Nanobody design against a Blastopirellula carboxypeptidase regulatory-like domain

An arginine on one of the target's strands lies against a tryptophan of the starting nanobody, at a site made of strands, loops and some helix. The target is a carboxypeptidase regulatory-like domain-containing protein from Blastopirellula. All structures and binding outcomes here are computed predictions, not measurements.

Target sequence: MGSEPARQAEPQKAPPMKACPLFALLVAALSLGCGGSHGPQLFPVQGKVTYEGKPLSRGTIIFNPVNEALPASRGEIQPDGTYVLSLAQAGDGAVPGEHRVIVNSSTQVKQGMEINDPDYELPRPLVPTKYSSLSTTPLSQTVKEEPNTIDIEL

Starting nanobody: QVQLQESGGGLVQAGGSLRLSCTASGRTSRNYSMGWFRQAPGKEREFVATVDWFGYWTDYADSVKGRFTISRDNAKNTVYLQMNSLKPEDTAVYYCAAGFFFSAGYYGNVDYWGQGTQVTVSS

Predicted structure:
Amino acid sequence: MGSEPARQAEPQKAPPMKACPLFALLVAALSLGCGGSHGPQLFPVQGKVTYEGKPLSRGTIIFNPVNEALPASRGEIQPDGTYVLSLAQAGDGAVPGEHRVIVNSSTQVKQGMEINDPDYELPRPLVPTKYSSLSTTPLSQTVKEEPNTIDIEL
Amino acid sequence: QVQLQESGGGLVQAGGSLRLSCTASGRTSRNYSMGWFRQAPGKEREFVATVDWFGYWTDYADSVKGRFTISRDNAKNTVYLQMNSLKPEDTAVYYCAAGFFFSAGYYGNVDYWGQGTQVTVSS
Repeated sequence: MGSEPARQAEPQKAPPMKACPLFALLVAALSLGCGGSHGPQLFPVQGKVTYEGKPLSRGTIIFNPVNEALPASRGEIQPDGTYVLSLAQAGDGAVPGEHRVIVNSSTQVKQGMEINDPDYELPRPLVPTKYSSLSTTPLSQTVKEEPNTIDIEL
Repeated sequence: QVQLQESGGGLVQAGGSLRLSCTASGRTSRNYSMGWFRQAPGKEREFVATVDWFGYWTDYADSVKGRFTISRDNAKNTVYLQMNSLKPEDTAVYYCAAGFFFSAGYYGNVDYWGQGTQVTVSS
């Protein structure tokens, strides 16, 4: 069940991209962010995650609707702490309503390491683990039916 | 409360393909992602792929991107891993996993594991 006919018709077929690159990029980004024809109604969400007053430099933030029938959205936390939520298409946002929010962040682990490698280290949490589980997270946020800026202070 | 049963493992020559299946039984939750980890002899278990309940979000380990595809059929409570262009380095026990969230960057929310199925890729 593909969400789309296997048509990867090159997106550059469409518009007169010879126009101003800035406008073309903005239009292309908006076009890509217009959610799918089958997806739920979504609203943009972006913001910044901080921990102990400093930007959180890596990890994943997930917005889980309290209504379990609705899908979660997620964003990768950038080195400056910023994130943009996506559900099905980059930057398309989240369903509106109340969400339980989790933040997963740990040290990077190289895959494929030998068990006996003396430099091997289990991933170490970069934030308290209560934020990383739906059952323990104290974080709650409301996504409004408009563009949202939601900063998370851990 | 949830049991995961894998199938589809086996021996295959390099360059070949296999499709793994994992069926969940018991009371499932719409909040659960399903996916796969693998563990080669002498190595730590590593993430392979995940897909959320709705199928909107997937993630893959860098080592398998472009070769492996995860999908799920919620009517059958089954997740699939299509493995193409297999390499000897893909030899491992593959474990089905289910949990609220896990990804290439974070492994901590797996609540249920399968027993594993062996995949062996010969050169």

Numbering runs sequentially along each chain, without an antibody scheme. Initially, the binder's CDR2 meets target A69 to P71, R74, L87 and A88. CDR3 covers target I62, N64, I102, N104 and L134, while the framework lies along the target's G112 to I115 loop. Each step makes substitutions in the binder and is compared with the parent, the best design so far.

Step 1. N31Y, F54W and Y107M span the CDRs. N31 grazes target E68 and L134, F54 rests on target A69, L70 and P71, and Y107 has no stable partner. The set is predicted to disfavor binding strongly. No reliable pose emerges, so crowding by the larger rings is only one possibility.

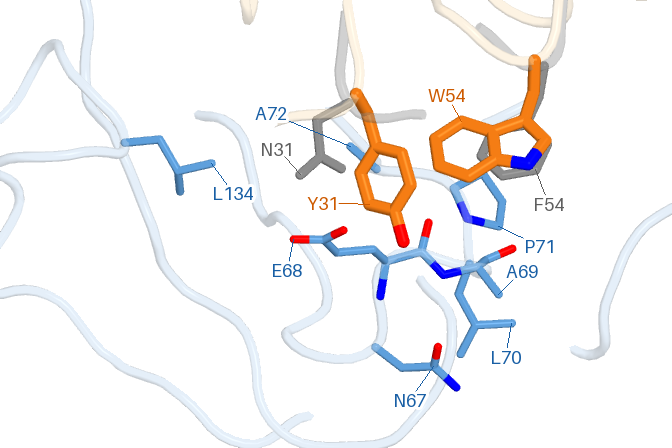
F54W and N31Y overlaid on the parent's pose near target E68 to P71 and L134, with old side chains gray, new ones orange and target residues blue. Only one of the repeated predictions is pictured each time, with dashes for its possible hydrogen bonds; the discussion ignores those that don't recur across predictions.

Step 2. F54L and Y56R in CDR2 accompany Y106F in CDR3. F54 covers target A69 to P71, Y56 contacts target P40, P71, L87 and A88, and Y106 meets target N104. The variant shows a large loss in predicted affinity and cannot be placed confidently. Arginine may suit the nonpolar patch poorly, but its effect is not isolated.

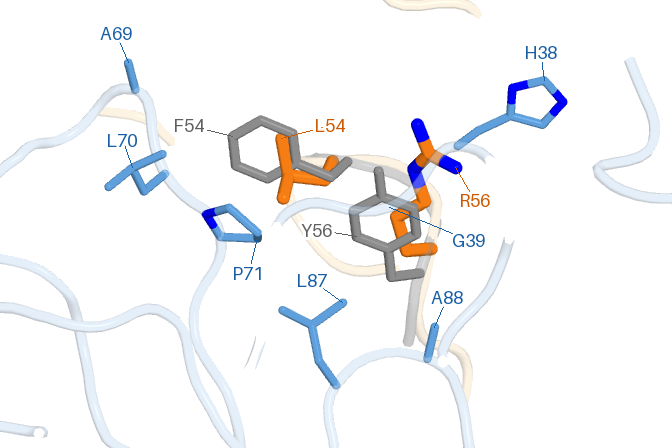
Y56R and F54L overlaid on the parent's pose near target A69 to P71, L87 and A88.

Step 3. S29F, Y56I and F100L replace a CDR1 serine with no lasting contact, the tyrosine on the target's P71 patch, and the CDR3 ring against target N64, I102 and L134. The model says they greatly weaken the interface. With no dependable pose, the cause stays open.

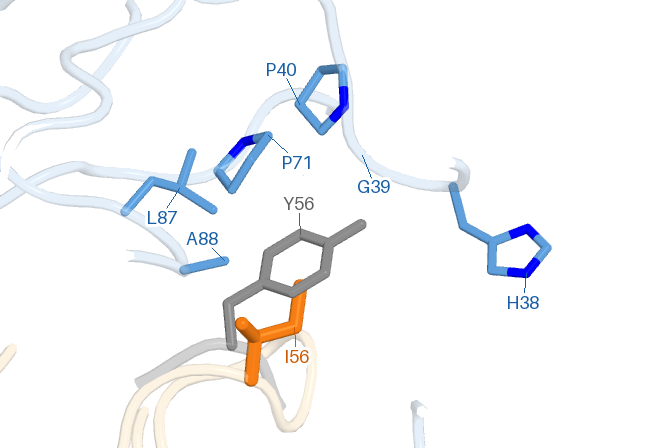
Y56I overlaid on the parent's pose near target P40, P71, L87 and A88.

Step 4. Y56S alone removes the ring from target P40, P71, L87 and A88. It probably impairs binding, and the pose becomes uncertain. Serine keeps a hydroxyl but covers little surface, suggesting that this patch needs the ring's broad contact, which fits the arginine and isoleucine variants too.

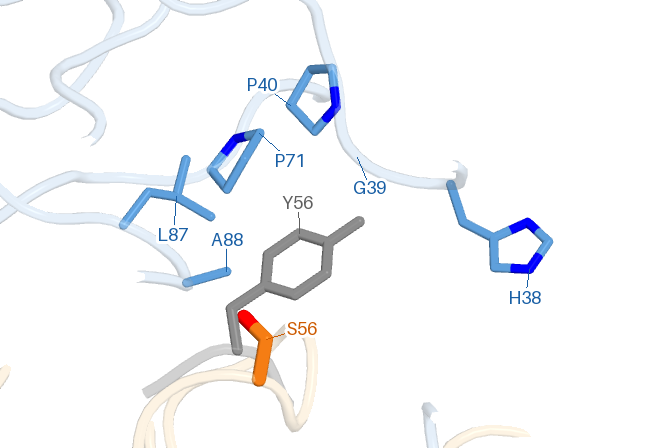
Y56S overlaid on the parent's pose near target P40, P71, L87 and A88.

Step 5. S29R, F101H and G105Q come together. S29 has no regular partner, F101 lies on target T60, I62 and N104, and G105 brushes target S106. The set is predicted to favor binding and becomes the parent. In a shifted pose, H101 stays against target I62 and hydrogen-bonds to N64, while the Q105 backbone bonds to target S106. R29 remains free. Binder Y107 reaches target V109, and binder N109 loses its bond to the target S132 backbone. Histidine plausibly suits this partly polar strand surface, though no substitution can take sole credit.

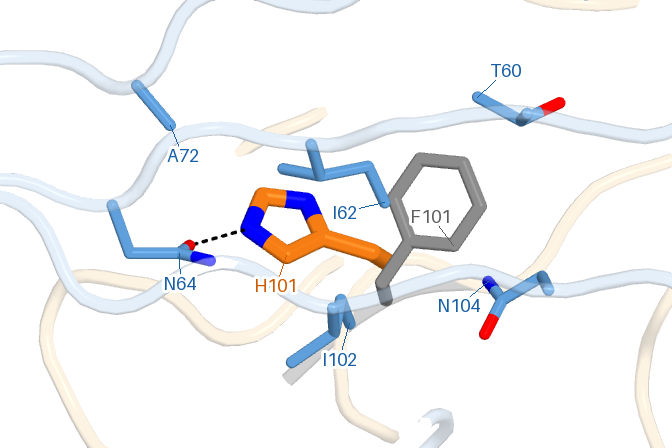
F101H beside target T60, I62, N64, I102 and N104.

Step 6. R29F, Y56I and Q105F alter the free arginine, the ring on target P71, L87 and A88, and the residue whose backbone bonds to target S106. Predicted affinity falls far below the parent's, with no trustworthy pose. Losing Y56 could explain it, though the other substitutions may contribute.

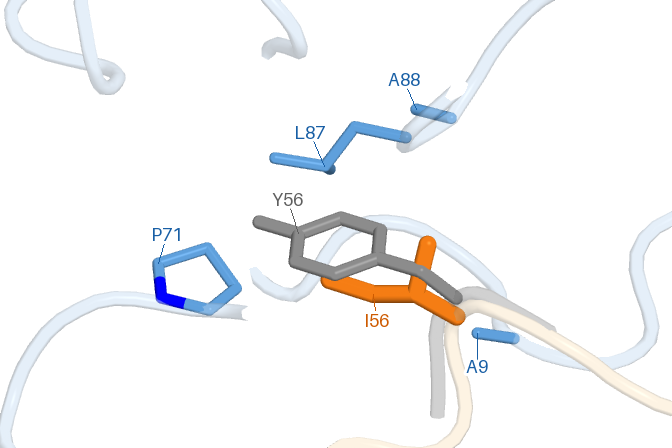
Y56I overlaid on the parent's pose near target P71, L87 and A88.

Step 7. H101D replaces the histidine that touches target I62 and bonds to N64. The model says the interface weakens. D101 keeps the I62 contact, forms a salt bridge with target R74 and bonds to N104, but the N64 bond goes, as does binder Y106's contact with target S132. The new charge pair apparently cannot repay these losses and the cost of placing a carboxylate beside isoleucine.

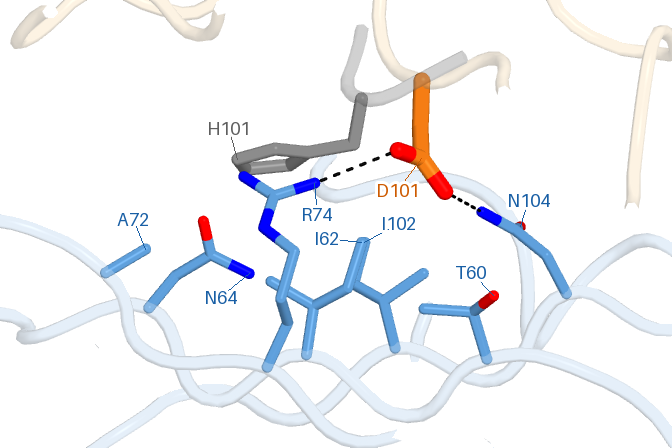
H101D beside target I62, N64, R74 and N104.

Step 8. D52Q changes a CDR2 aspartate that only skims target R74. It probably impairs binding severely, and no convincing pose remains. So light a contact hardly explains this. The negative charge near the arginine may matter, or the short side chain may help shape CDR2.

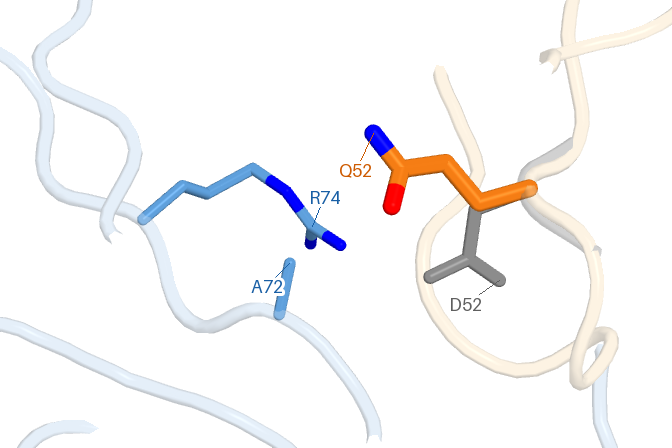
D52Q overlaid on the parent's pose near target A72 and R74.

Step 9. R29G and R30K in CDR1 join D52N. R29 is unengaged, R30 grazes target E68 and A69, and D52 sits at the edge of target R74. The combination is predicted to disfavor binding heavily and leaves the pose unresolved. Asparagine keeps aspartate's size without its charge, which fits a need for the acid, but the CDR1 substitutions cloud that inference.

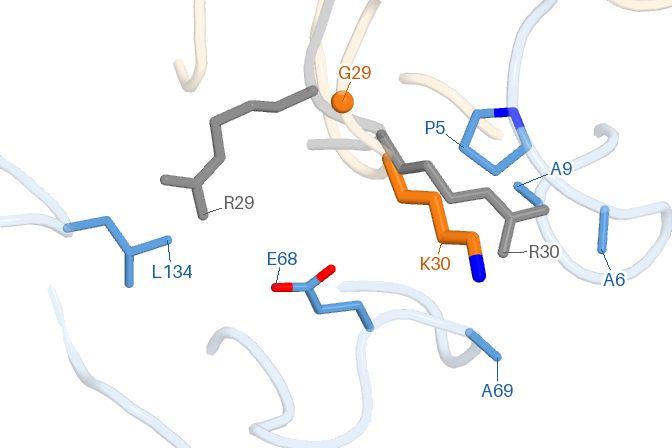
R30K and R29G near target E68, A69 and L134.

Step 10. W57D exchanges the CDR2 tryptophan lying on target R74 for an acid. Expected affinity drops steeply, and the model finds no secure placement. An indole can stack against arginine's flat, charged end, and an opposite charge alone seems unable to replace that contact.

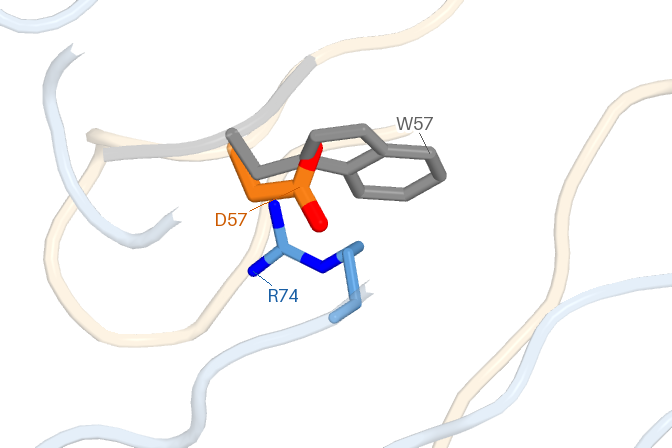
W57D overlaid on the parent's pose near target R74.

Step 11. G55H, F100I and Y107W affect a CDR2 glycine with no steady partner, the ring on target N64, I102 and L134, and the tyrosine on target V109. The model says the interface stays about as strong, so the parent is kept. I100 still touches target I102 and L134, while H55 and W107 make no lasting contact. The pose shifts, bringing binder Y106 to target R58 and G59. Binder K43 loses a salt bridge to target E114, and binder E46 and F54 let go of target G112 and A69, respectively. Gains and losses may cancel, and position 100 appears not to need a ring.

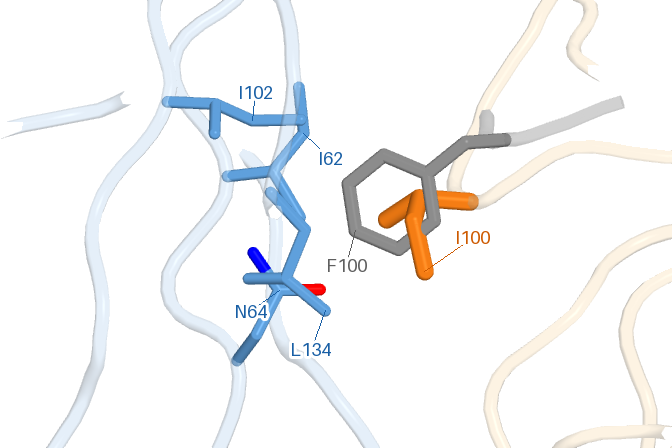
F100I beside target I62, N64, I102 and L134.

Step 12. F54Y, D59N and N109T change the ring on target A69 to P71, an unengaged CDR2 aspartate, and a CDR3 asparagine just reaching target N104 and S132. They probably impair binding greatly. Y54 now lies on target P71, L87 and A88, the patch Y56 occupies in the parent. T109 touches target N104, and N59 has no partner. Binder H101 loses its bond to target N64, and binder K43 its salt bridge. A displaced CDR2 may be responsible, but the substitutions cannot be separated.

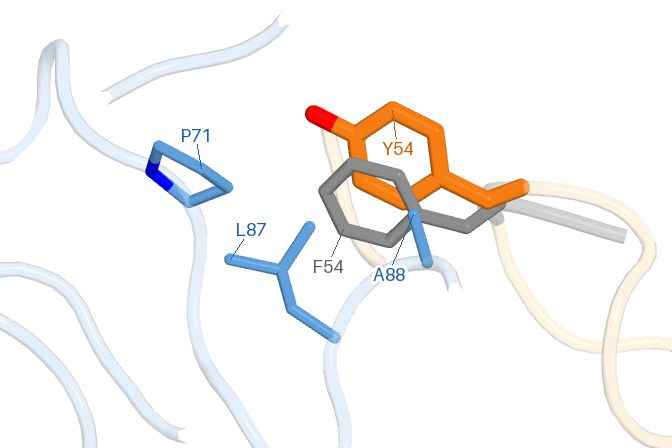
F54Y near target P71, L87 and A88, with the parent overlaid on the new pose.

Step 13. Y106S shortens the side chain spanning target N104, S106 and S132. It is predicted to disfavor binding. S106 of the binder scarcely reaches target N104, and binder H101 gains contact with target T60 but loses its bond to N64. The tyrosine likely both covers this surface and steadies CDR3.

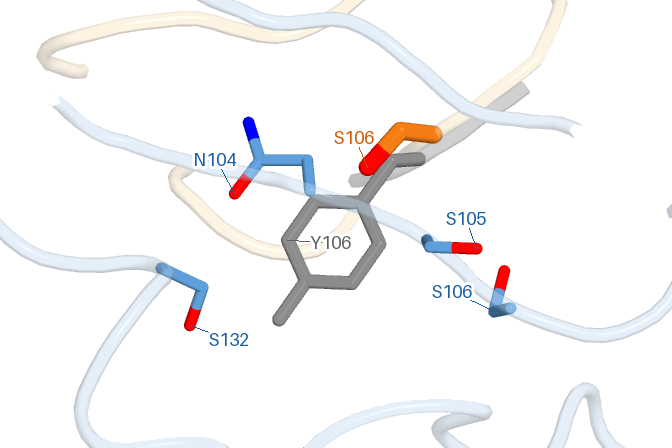
Y106S beside target N104, S105, S106 and S132.

Step 14. G55W adds an indole between binder F54 and Y56, where glycine has no consistent target contact. The variant shows a large predicted loss in affinity, without a credible pose. Histidine was tolerated here alongside other substitutions, so tryptophan's bulk is a likelier cause than a strict need for glycine.

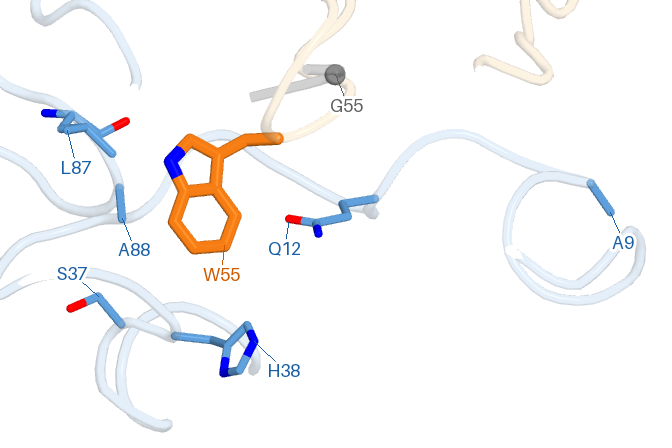
G55W near target S37, H38, L87 and A88.

Step 15. F100D puts an acid in place of the ring against target N64, I102 and L134. The model says this greatly strengthens the interface, and the variant becomes the parent. D100 hydrogen-bonds to target S133 and the L134 backbone while still touching L134. Binder N31 gains a bond to the target E68 backbone, binder Y106 bonds to target S132, and binder H101 reaches target I102, although binder K43's salt bridge is lost. The loop seems to offer hydrogen-bond donors that a carboxylate can use and phenylalanine, leucine and isoleucine side chains cannot.

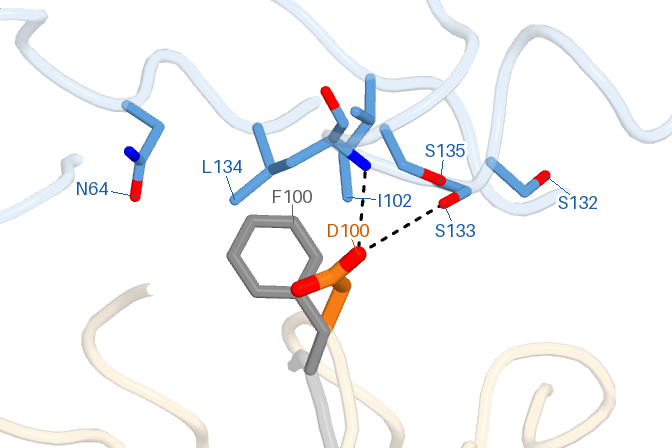
F100D beside target I102, S132, S133, L134 and S135.

Step 16. N109G removes a side chain from the binder residue now bonded to target N104 and the S132 backbone. It probably impairs binding. Glycine makes no stable contact, and the pose shifts. Binder H101 trades target N64 and I102 for packing against R74, and binder Y107 bonds to target Q111. The asparagine likely anchors CDR3 in a position that also serves H101.

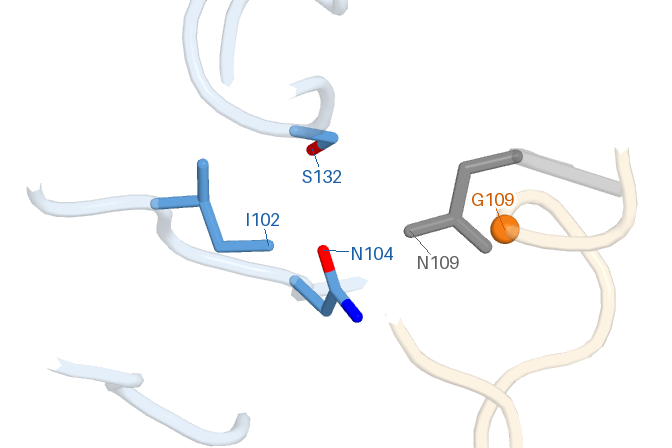
N109G beside target I102, N104 and S132.

The best design is the step 15 variant, carrying S29R, F100D, F101H and G105Q. It is predicted to bind far better than the starting nanobody, with a confidently modelled interface.

Final nanobody: QVQLQESGGGLVQAGGSLRLSCTASGRTRRNYSMGWFRQAPGKEREFVATVDWFGYWTDYADSVKGRFTISRDNAKNTVYLQMNSLKPEDTAVYYCAAGDHFSAQYYGNVDYWGQGTQVTVSS

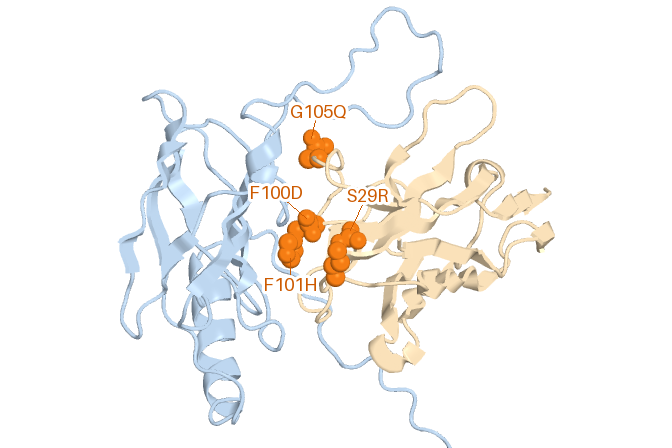
The final complex, with the target pale blue, the binder pale orange and side chains that differ from the start as orange spheres.

The predictions favor an aromatic CDR2, with F54 on target A69 to P71, Y56 on target P71, L87 and A88, and W57 on target R74. They also favor an acid at binder position 52, which forms a salt bridge with R74 in the final model. The evidence for F54 is weaker, since it never changes alone.

In CDR3, the predictions favor well-placed hydrogen bonds: D100 to target S133 and L134, H101 to target N64 and R74 while packing on I62 and I102, and N109 to target N104 and S132. Y106 supplies a broad ring over target N104 to S106 and a bond to S132. Binder G42 to E46 meet the target's G112 to I115 loop largely through bonds to its backbone, though these positions remain untested.

The predictions argue against shrinking binder Y56, Y106 or N109, neutralizing D52, or putting tryptophan at 55. Aspartate fares poorly at 57 and 101, even with target R74 nearby, and best at 100, where it meets the donors of the target's S133 and L134 loop.